# Recognition of the Q0ATU2 protein by an antibody Fv

The surface that the antibody covers on its target, the protein with UniProt accession Q0ATU2, spans several β-strands and the helices and loops beside them. Aromatic and aliphatic side chains lie here among arginines and lysines.

Target sequence: MLDKKARIRTSREYRNVFEKGKRLSGRFLIIYYVENALDNNRFGFITNKKIGMAVIRNRIKRQLRAIVREYQGQVKNKHDIVLVARAGIGKSSFEGMEKDYIAIMKKAGLFARNANKID

Starting Fv: VH: QVQLVQSGAEVKKPGSSVKVSCKASGYTFTSYYMHWVRQAPGQGLEWIGYINPSTGYTRYNQKFKDKATITADESTNTAYMELSSLRSEDTAVYYCARGDEWYSDFDYWGQGTLVTVSS VL: DIQMTQSPSTLSASVGDRVTITCSASSDISYMHWYQQKPGKAPKLLIYDASYLESGVPARFSGSGSGTEFTLTISSLQPDDFATYYCQQYNSYPLTFGQGTKVEVK

Here is the predicted structure of the unmutated complex.
Amino acid sequence: MLDKKARIRTSREYRNVFEKGKRLSGRFLIIYYVENALDNNRFGFITNKKIGMAVIRNRIKRQLRAIVREYQGQVKNKHDIVLVARAGIGKSSFEGMEKDYIAIMKKAGLFARNANKID
Amino acid sequence: QVQLVQSGAEVKKPGSSVKVSCKASGYTFTSYYMHWVRQAPGQGLEWIGYINPSTGYTRYNQKFKDKATITADESTNTAYMELSSLRSEDTAVYYCARGDEWYSDFDYWGQGTLVTVSS
Amino acid sequence: DIQMTQSPSTLSASVGDRVTITCSASSDISYMHWYQQKPGKAPKLLIYDASYLESGVPARFSGSGSGTEFTLTISSLQPDDFATYYCQQYNSYPLTFGQGTKVEVK
């Protein structure tokens, strides 16, 4: 479970990342990211009606939070990062989501150099 | 049901301006971005820009940043696009289209507004 | 800017034909959308994220591809399918469309 300090919480905080941040698309995920003025990273998770019913969307959010928690120690600090679930994510495996997350974060340059040894 | 209704066709002289309206109904206006797309006679589709109605934030295709001004009025659920310094090459059908703020998939479009610029 | 290039620009076909339209991106975009447009009408979202049918779209339409190369297929062309088709990327701004592929009666 992500610490409360590591969560994007308000609509205004989400809007800031969407409007000022960079965007990269993967197979199952889109990330938006921007530097923040804090000492830590914050993560947000977006699912909408195109993903599916609320039960499916909540399951996807829990899986994405677990993936982010696994690798959060390797993410460069001072970033707000929003993960947006693409429409097809409901049919992906946990491993598929995980691989996609790693690939996107590497492409964005958001993993620290030691993270280059993650498969 | 989601509906986007645009203002009627306009015939304008070069050098003048026009303001096209797009009234939204059937959904929460501030939950989606409103995009503008043009189509010159016999030509393809060209993205002009968008507005986030909840914040007023706009983004423009650089090609149109000195031509188009996009606004929204949350109280009337209406988006506007003003075209300035009209020239004959601005003759086109102008569409408003609703886009998911993440996917930019235009699932509902206005009927289009023909703007004709002739001397 | 990411350029989207469709092929062919015009395609002549008969009812019952299998129709294939391609869209190439100038850089890796992962996925994209397809639209159908009939004369005098607004475009209609057909397929989103390369392969998912929008609600109400007939099953004879399908899409595939990822990265830079994408295909729209109509398995058995119907009279209602004569139209112009556009691809659209959403990976970066400005959002861009392909130039269109007109599918017309042979």

Antibody residues carry H: for the heavy chain or L: for the light chain, with sequential numbering along each, and target residues have no prefix. All structures and binding changes described here are computed, and none is confirmed by measurement. Each variant derives from the best design so far, called the parent sequence. The first parent is the starting Fv, which has no reliably modelled position on the target.

## 1. L:D28S and L:S30G

Against the parent sequence, L:D28S with L:S30G is predicted to leave an equally poor binder. The substitutions remove a negative charge from CDR-L1 and introduce a flexible glycine. The Fv cannot be placed with confidence before or after, so no contacts can be compared. Neither substitution is kept.

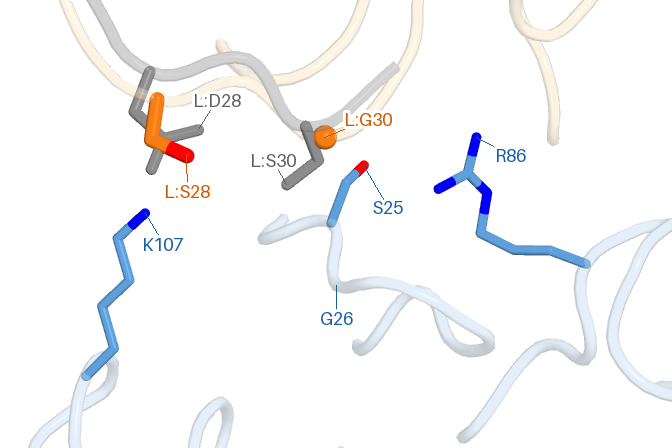
L:S30G and L:D28S are shown with old side chains in gray, new ones in orange, and target Ser25, Gly26, Arg86 and Lys107 in blue. Throughout, dashed lines are the polar contacts of just the one model drawn; a bond that most other predictions lack is treated as absent in the text.

## 2. L:D49M

The computed outcome of L:D49M for engagement of the target is no change. Exchanging a CDR-L2 carboxylate for a longer, nonpolar side chain leaves the binding geometry unresolved, and the starting Fv remains the parent.

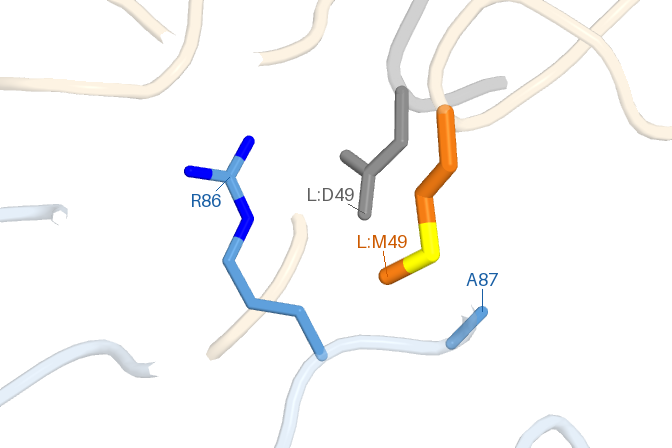
L:D49M is shown with target Arg86 and Ala87.

## 3. H:E101M

H:E101M seems to enhance predicted affinity greatly. The Fv now adopts a defined position, with H:Met101 of CDR-H3 resting against Phe18 in a target helix.

Methionine fits readily against an aromatic ring and costs less to desolvate than glutamate, which may help the loop settle in this sequence background. As the only substitution, it accounts for the gain, and it is carried forward.

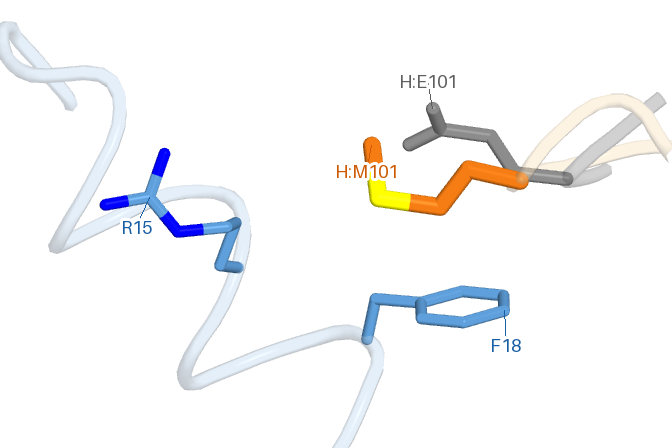
H:E101M is shown with target Arg15 and Phe18.

## 4. H:M101E and L:S92D

Relative to the parent sequence, H:M101E with L:S92D is predicted to give a far poorer binder. In the parent, H:Met101 lies against Phe18 and L:Ser92 of CDR-L3 grazes Arg23. The variant has no dependable orientation.

Undoing the preceding gain is the simplest explanation, although the added aspartate is not tested separately. The parent is retained.

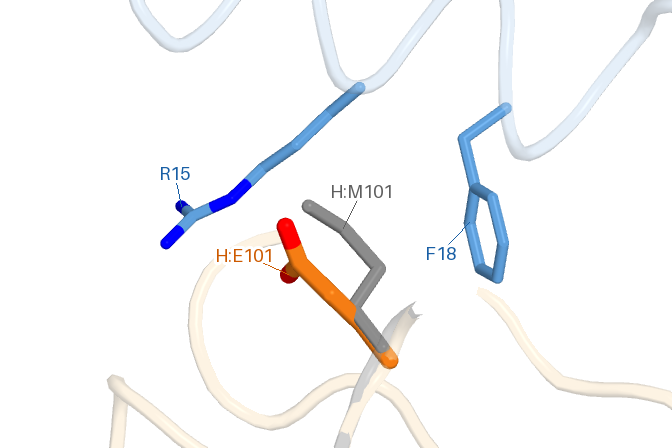
H:M101E is shown with target Arg15 and Phe18.

## 5. H:S31D, H:S104G and L:D28S

The modelled outcome of H:S31D, H:S104G and L:D28S is a large loss. Neither H:Ser31 in CDR-H1 nor H:Ser104 in CDR-H3 touches the target consistently in the parent, and L:Asp28 only brushes Lys107. Nevertheless, the variant can no longer be positioned reliably.

These marginal contacts do not explain the loss, and no single substitution can be blamed. All three are set aside.

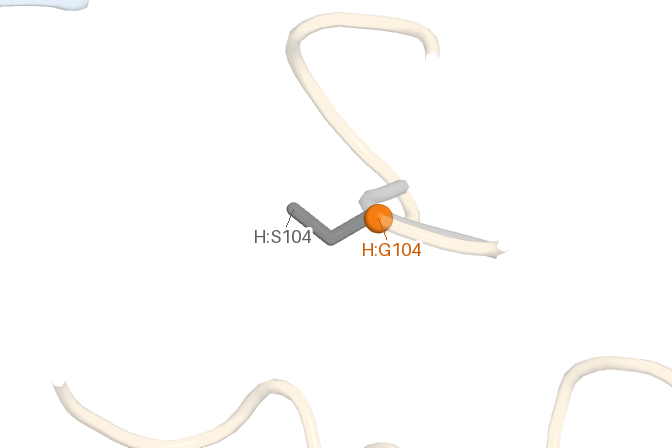
H:S104G is shown with no target residue near enough to be drawn.

## 6. H:F106M and L:S92D

H:F106M with L:S92D seems to diminish predicted affinity sharply. The parent's H:Phe106, in CDR-H3, makes no lasting target contact, while L:Ser92 just reaches Arg23. With both replaced, the defined binding geometry disappears.

Removing the aromatic ring might alter the support for this version of CDR-H3, but the contacts establish no cause. The parent sequence stands.

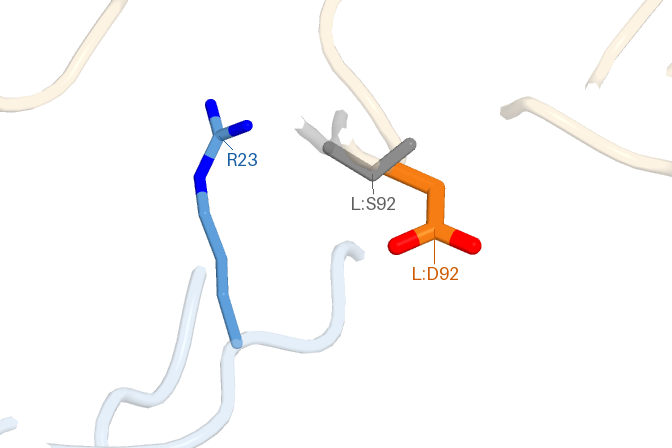
L:S92D is shown with target Arg23.

## 7. H:G99T and H:Y103F

Against the parent sequence, H:G99T with H:Y103F is predicted to leave binding about the same. Within CDR-H3, neither H:Gly99 nor H:Thr99 engages the target steadily. H:Tyr103 lies against Asn48 and Val84 and forms a hydrogen bond to the Ala85 backbone. Phenylalanine preserves the packing but loses that bond, and a hydrogen bond from L:Tyr31 to the Arg27 backbone also disappears.

The ring may supply much of what this position contributes, or the threonine may offset a small loss. The pair is not adopted.

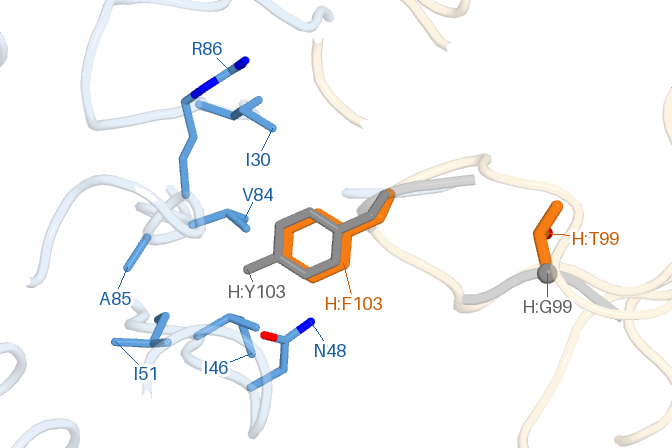
H:Y103F and H:G99T are shown with target Ile30, Ile46, Asn48, Ile51, Val84, Ala85 and Arg86.

## 8. H:G99T, H:D105Y, H:Y108V and L:Y52F

The computed outcome of H:G99T, H:D105Y, H:Y108V and L:Y52F is a large improvement. In CDR-H3, the salt bridge from H:Asp105 to Lys50 gives way to a tyrosine that lies against Lys50 and hydrogen-bonds to Asn48. In CDR-L2, L:Phe52 keeps the former tyrosine's contact with Ala87 and Gly88 but loses its hydrogen bond to the Gly88 backbone. Positions H:99 and H:108 have no persistent target contact before or after. Elsewhere, H:Tyr50 comes to rest against Phe18.

Lysine offers a hydrocarbon stem as well as a charge, so an aromatic partner that also bonds to Asn48 plausibly suits this site. The gain cannot be assigned to one substitution, however, and all four enter the parent sequence.

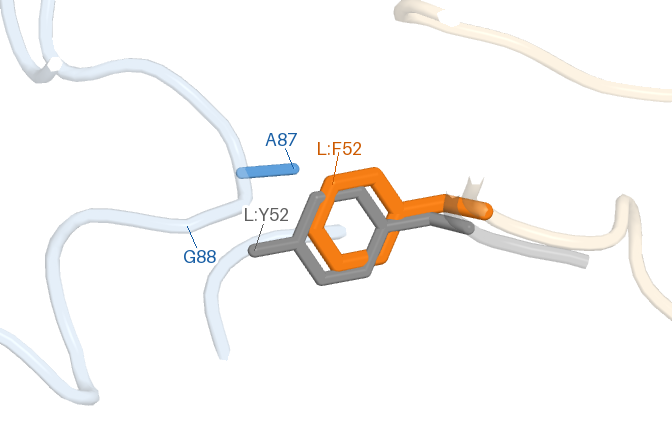
L:Y52F is shown with target Ala87 and Gly88.

## 9. H:M101E, H:S104G, H:F106M, L:D28S and L:S92D

Together, H:M101E, H:S104G, H:F106M, L:D28S and L:S92D seem to enhance predicted affinity. Whereas H:Met101 leans against Arg15 and Phe18, H:Glu101 forms a salt bridge with Arg15 and still meets Phe18. L:Asp92 makes glancing contact with Arg23, which the serine does not steadily reach in this parent. The other three positions remain without regular target contact.

The interface also shifts. H:Tyr33 gains packing against Arg15, and H:Tyr103 exchanges packing against Ala85 for Ile46 and Thr47. L:Tyr90 loses its contact with Ile30 and its hydrogen bond to Arg86.

Each of these substitutions appears in an earlier variant predicted to be far worse. Their effect thus seems to depend on context: perhaps the interface inherited from variant 8 holds the glutamate where its charge is useful. All five are carried forward, with their individual shares unknown.

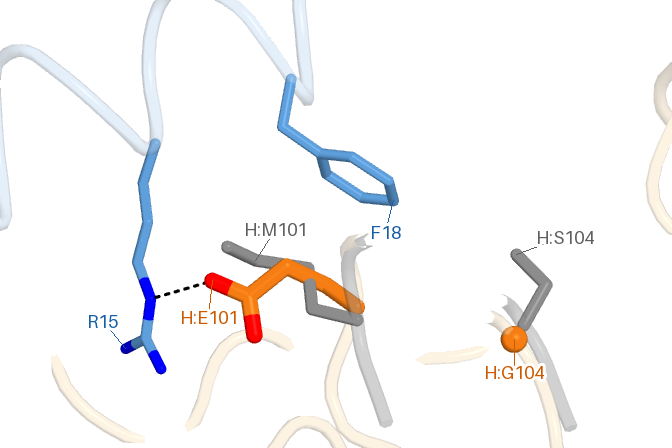
H:M101E and H:S104G are shown with target Arg15 and Phe18.

## 10. H:T30D and L:F52Y

Compared with the parent sequence, H:T30D with L:F52Y is predicted to give an essentially unchanged binder. Position H:30 in CDR-H1 hydrogen-bonds to Arg15 through its backbone, which probably explains why either side chain serves. L:Tyr52 keeps the packing against Ala87 and Gly88 and restores the Gly88 hydrogen bond, while the backbone of L:Tyr90 loses its bond to Arg23. Neither substitution is kept.

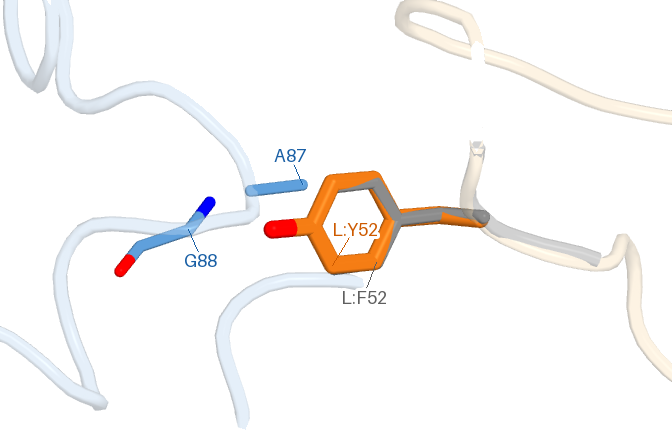
L:F52Y is shown with target Ala87 and Gly88.

## 11. H:Y103F and L:F52Y

The modelled outcome of H:Y103F with L:F52Y is a slight loss. H:Phe103 still fits against Ile46, Thr47, Asn48 and Val84, but lacks the tyrosine's hydrogen bonds to the backbones of Ile46 and Ala85. L:Tyr52 here contacts Ala87 and no longer Gly88.

The missing hydroxyl at H:103 is a plausible cause, though variant 7 suggests its value is modest, and the light-chain change may contribute. The parent is retained.

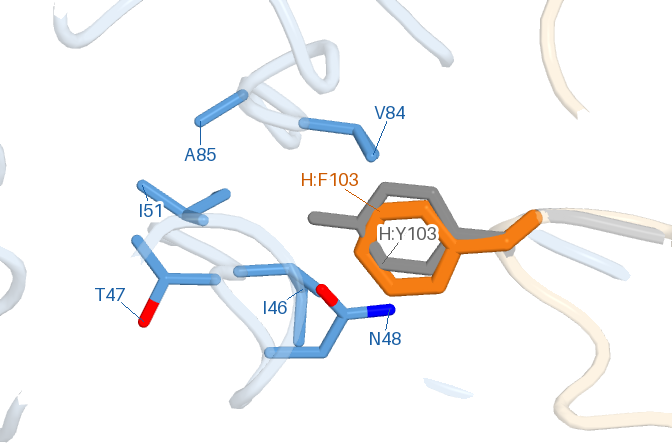
H:Y103F is shown with target Ile46, Thr47, Asn48, Ile51, Val84 and Ala85.

## 12. H:Y32N, L:S30D and L:F52Y

H:Y32N, L:S30D and L:F52Y seem to leave predicted affinity intact. Position H:32 in CDR-H1 only skims Arg15 with either side chain. L:Asp30 preserves the serine's hydrogen bond to Ser25 and its backbone bond to Arg86, and adds packing against Ser25. Either ring at L:52 covers Ala87 and Gly88.

Elsewhere, H:Tyr103 trades packing against Thr47 for Ala85, L:Tyr31 replaces L:Tyr90 against Arg23, and the L:Asn91 backbone loses its bond to Arg23. These changes may roughly cancel, and the parent stays.

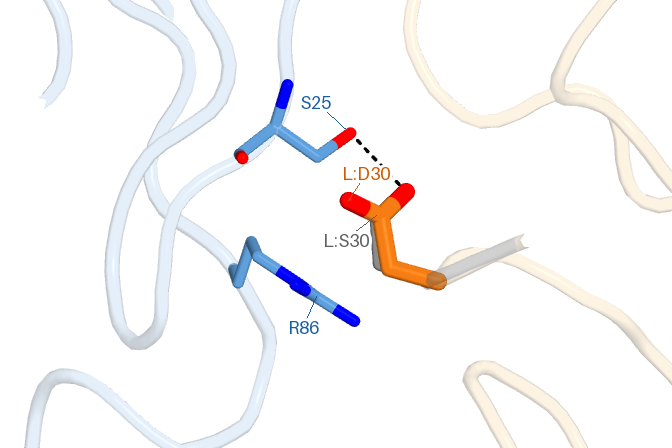
L:S30D is shown with target Ser25 and Arg86.

## 13. H:T99A and L:F52Y

Against the parent sequence, H:T99A with L:F52Y is predicted to leave a slightly poorer binder. Neither residue at H:99 holds a target contact. L:Tyr52 stays against Ala87 and exchanges packing with Gly88 for a hydrogen bond to its backbone, while H:Glu101 gains packing against Arg15.

The contacts offer no clear explanation, although threonine may help support the shape of CDR-H3. Neither substitution is adopted.

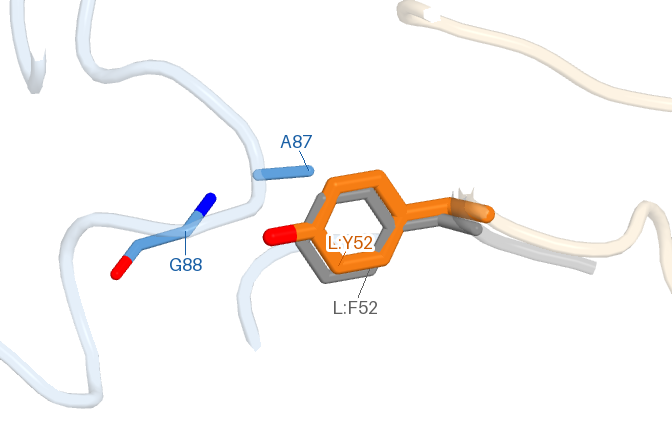
L:F52Y is shown beside target Ala87 and Gly88.

## 14. L:F52Y and L:E54D

The computed outcome of L:F52Y with L:E54D is no appreciable change. The shorter L:Asp54 in CDR-L2 keeps the glutamate's salt bridge with Lys50, suggesting some latitude in side-chain length. L:Tyr52 again rests against Ala87 and bonds to the Gly88 backbone in place of packing there. H:Tyr57 gains a hydrogen bond to the Glu19 backbone, while the H:Trp102 backbone loses its bond to target Tyr32. The parent sequence stands.

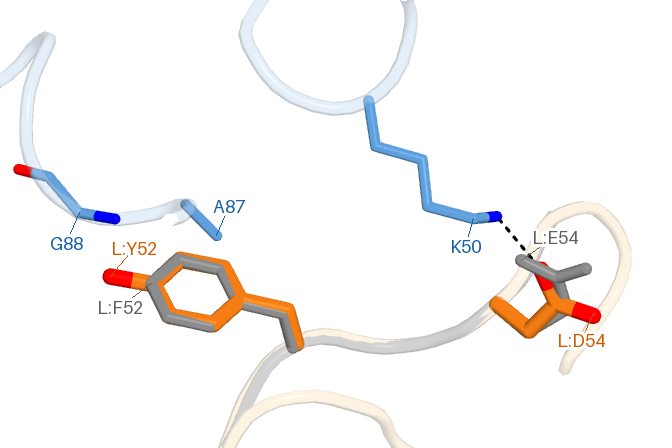
L:F52Y and L:E54D are shown with target Lys50, Ala87 and Gly88.

## The resulting interface

Variant 9 is the best design overall, with a confidently modelled interface and far better predicted binding than the starting Fv. It carries H:G99T, H:S104G, H:D105Y, H:F106M, H:Y108V, L:D28S, L:Y52F and L:S92D, with H:101 back at its original glutamate.

Final Fv: VH: QVQLVQSGAEVKKPGSSVKVSCKASGYTFTSYYMHWVRQAPGQGLEWIGYINPSTGYTRYNQKFKDKATITADESTNTAYMELSSLRSEDTAVYYCARTDEWYGYMDVWGQGTLVTVSS VL: DIQMTQSPSTLSASVGDRVTITCSASSSISYMHWYQQKPGKAPKLLIYDASFLESGVPARFSGSGSGTEFTLTISSLQPDDFATYYCQQYNDYPLTFGQGTKVEVK

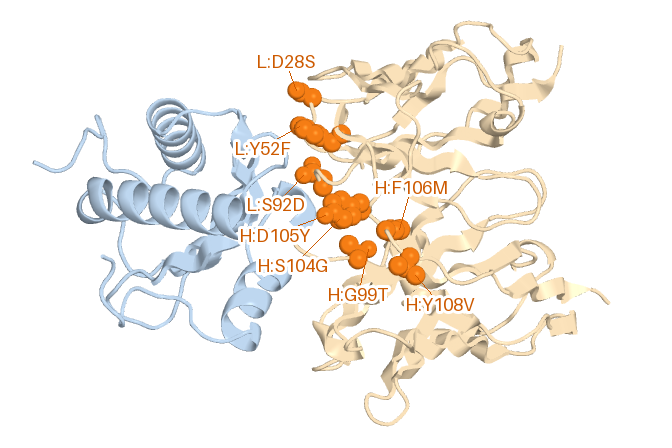
The final complex is shown with the target in pale blue, the binder in pale orange, and side chains that differ from the start as orange spheres.

The predictions favor an aromatic core in CDR-H3. H:Trp102, which is never varied, contacts target Tyr14, Phe18, Tyr32, Ile46, Val82 and Val84. Tyrosine at H:103 combines packing with hydrogen bonds to the target backbone, and tyrosine at H:105 engages Asn48 and Lys50. Position H:101 calls for a side chain that reaches Phe18: methionine is favored in the starting background, while glutamate also pairs with Arg15 in the final one.

Around this core, the favored design matches basic target residues with acids, placing L:Asp49 at Arg86 and L:Glu54 at Lys50, where aspartate also serves. H:Tyr33 and H:Asn52 engage Arg15 and Glu19, the CDR-L3 backbone bonds to Arg23, and an aromatic ring at L:52 covers Ala87 with no evident benefit from a hydroxyl.

The predictions caution mildly against removing the H:Tyr103 hydroxyl or shortening H:Thr99, although neither change is tested alone. They also argue against assuming that a position without target contacts is free to vary, or that a substitution will behave alike in different parent sequences.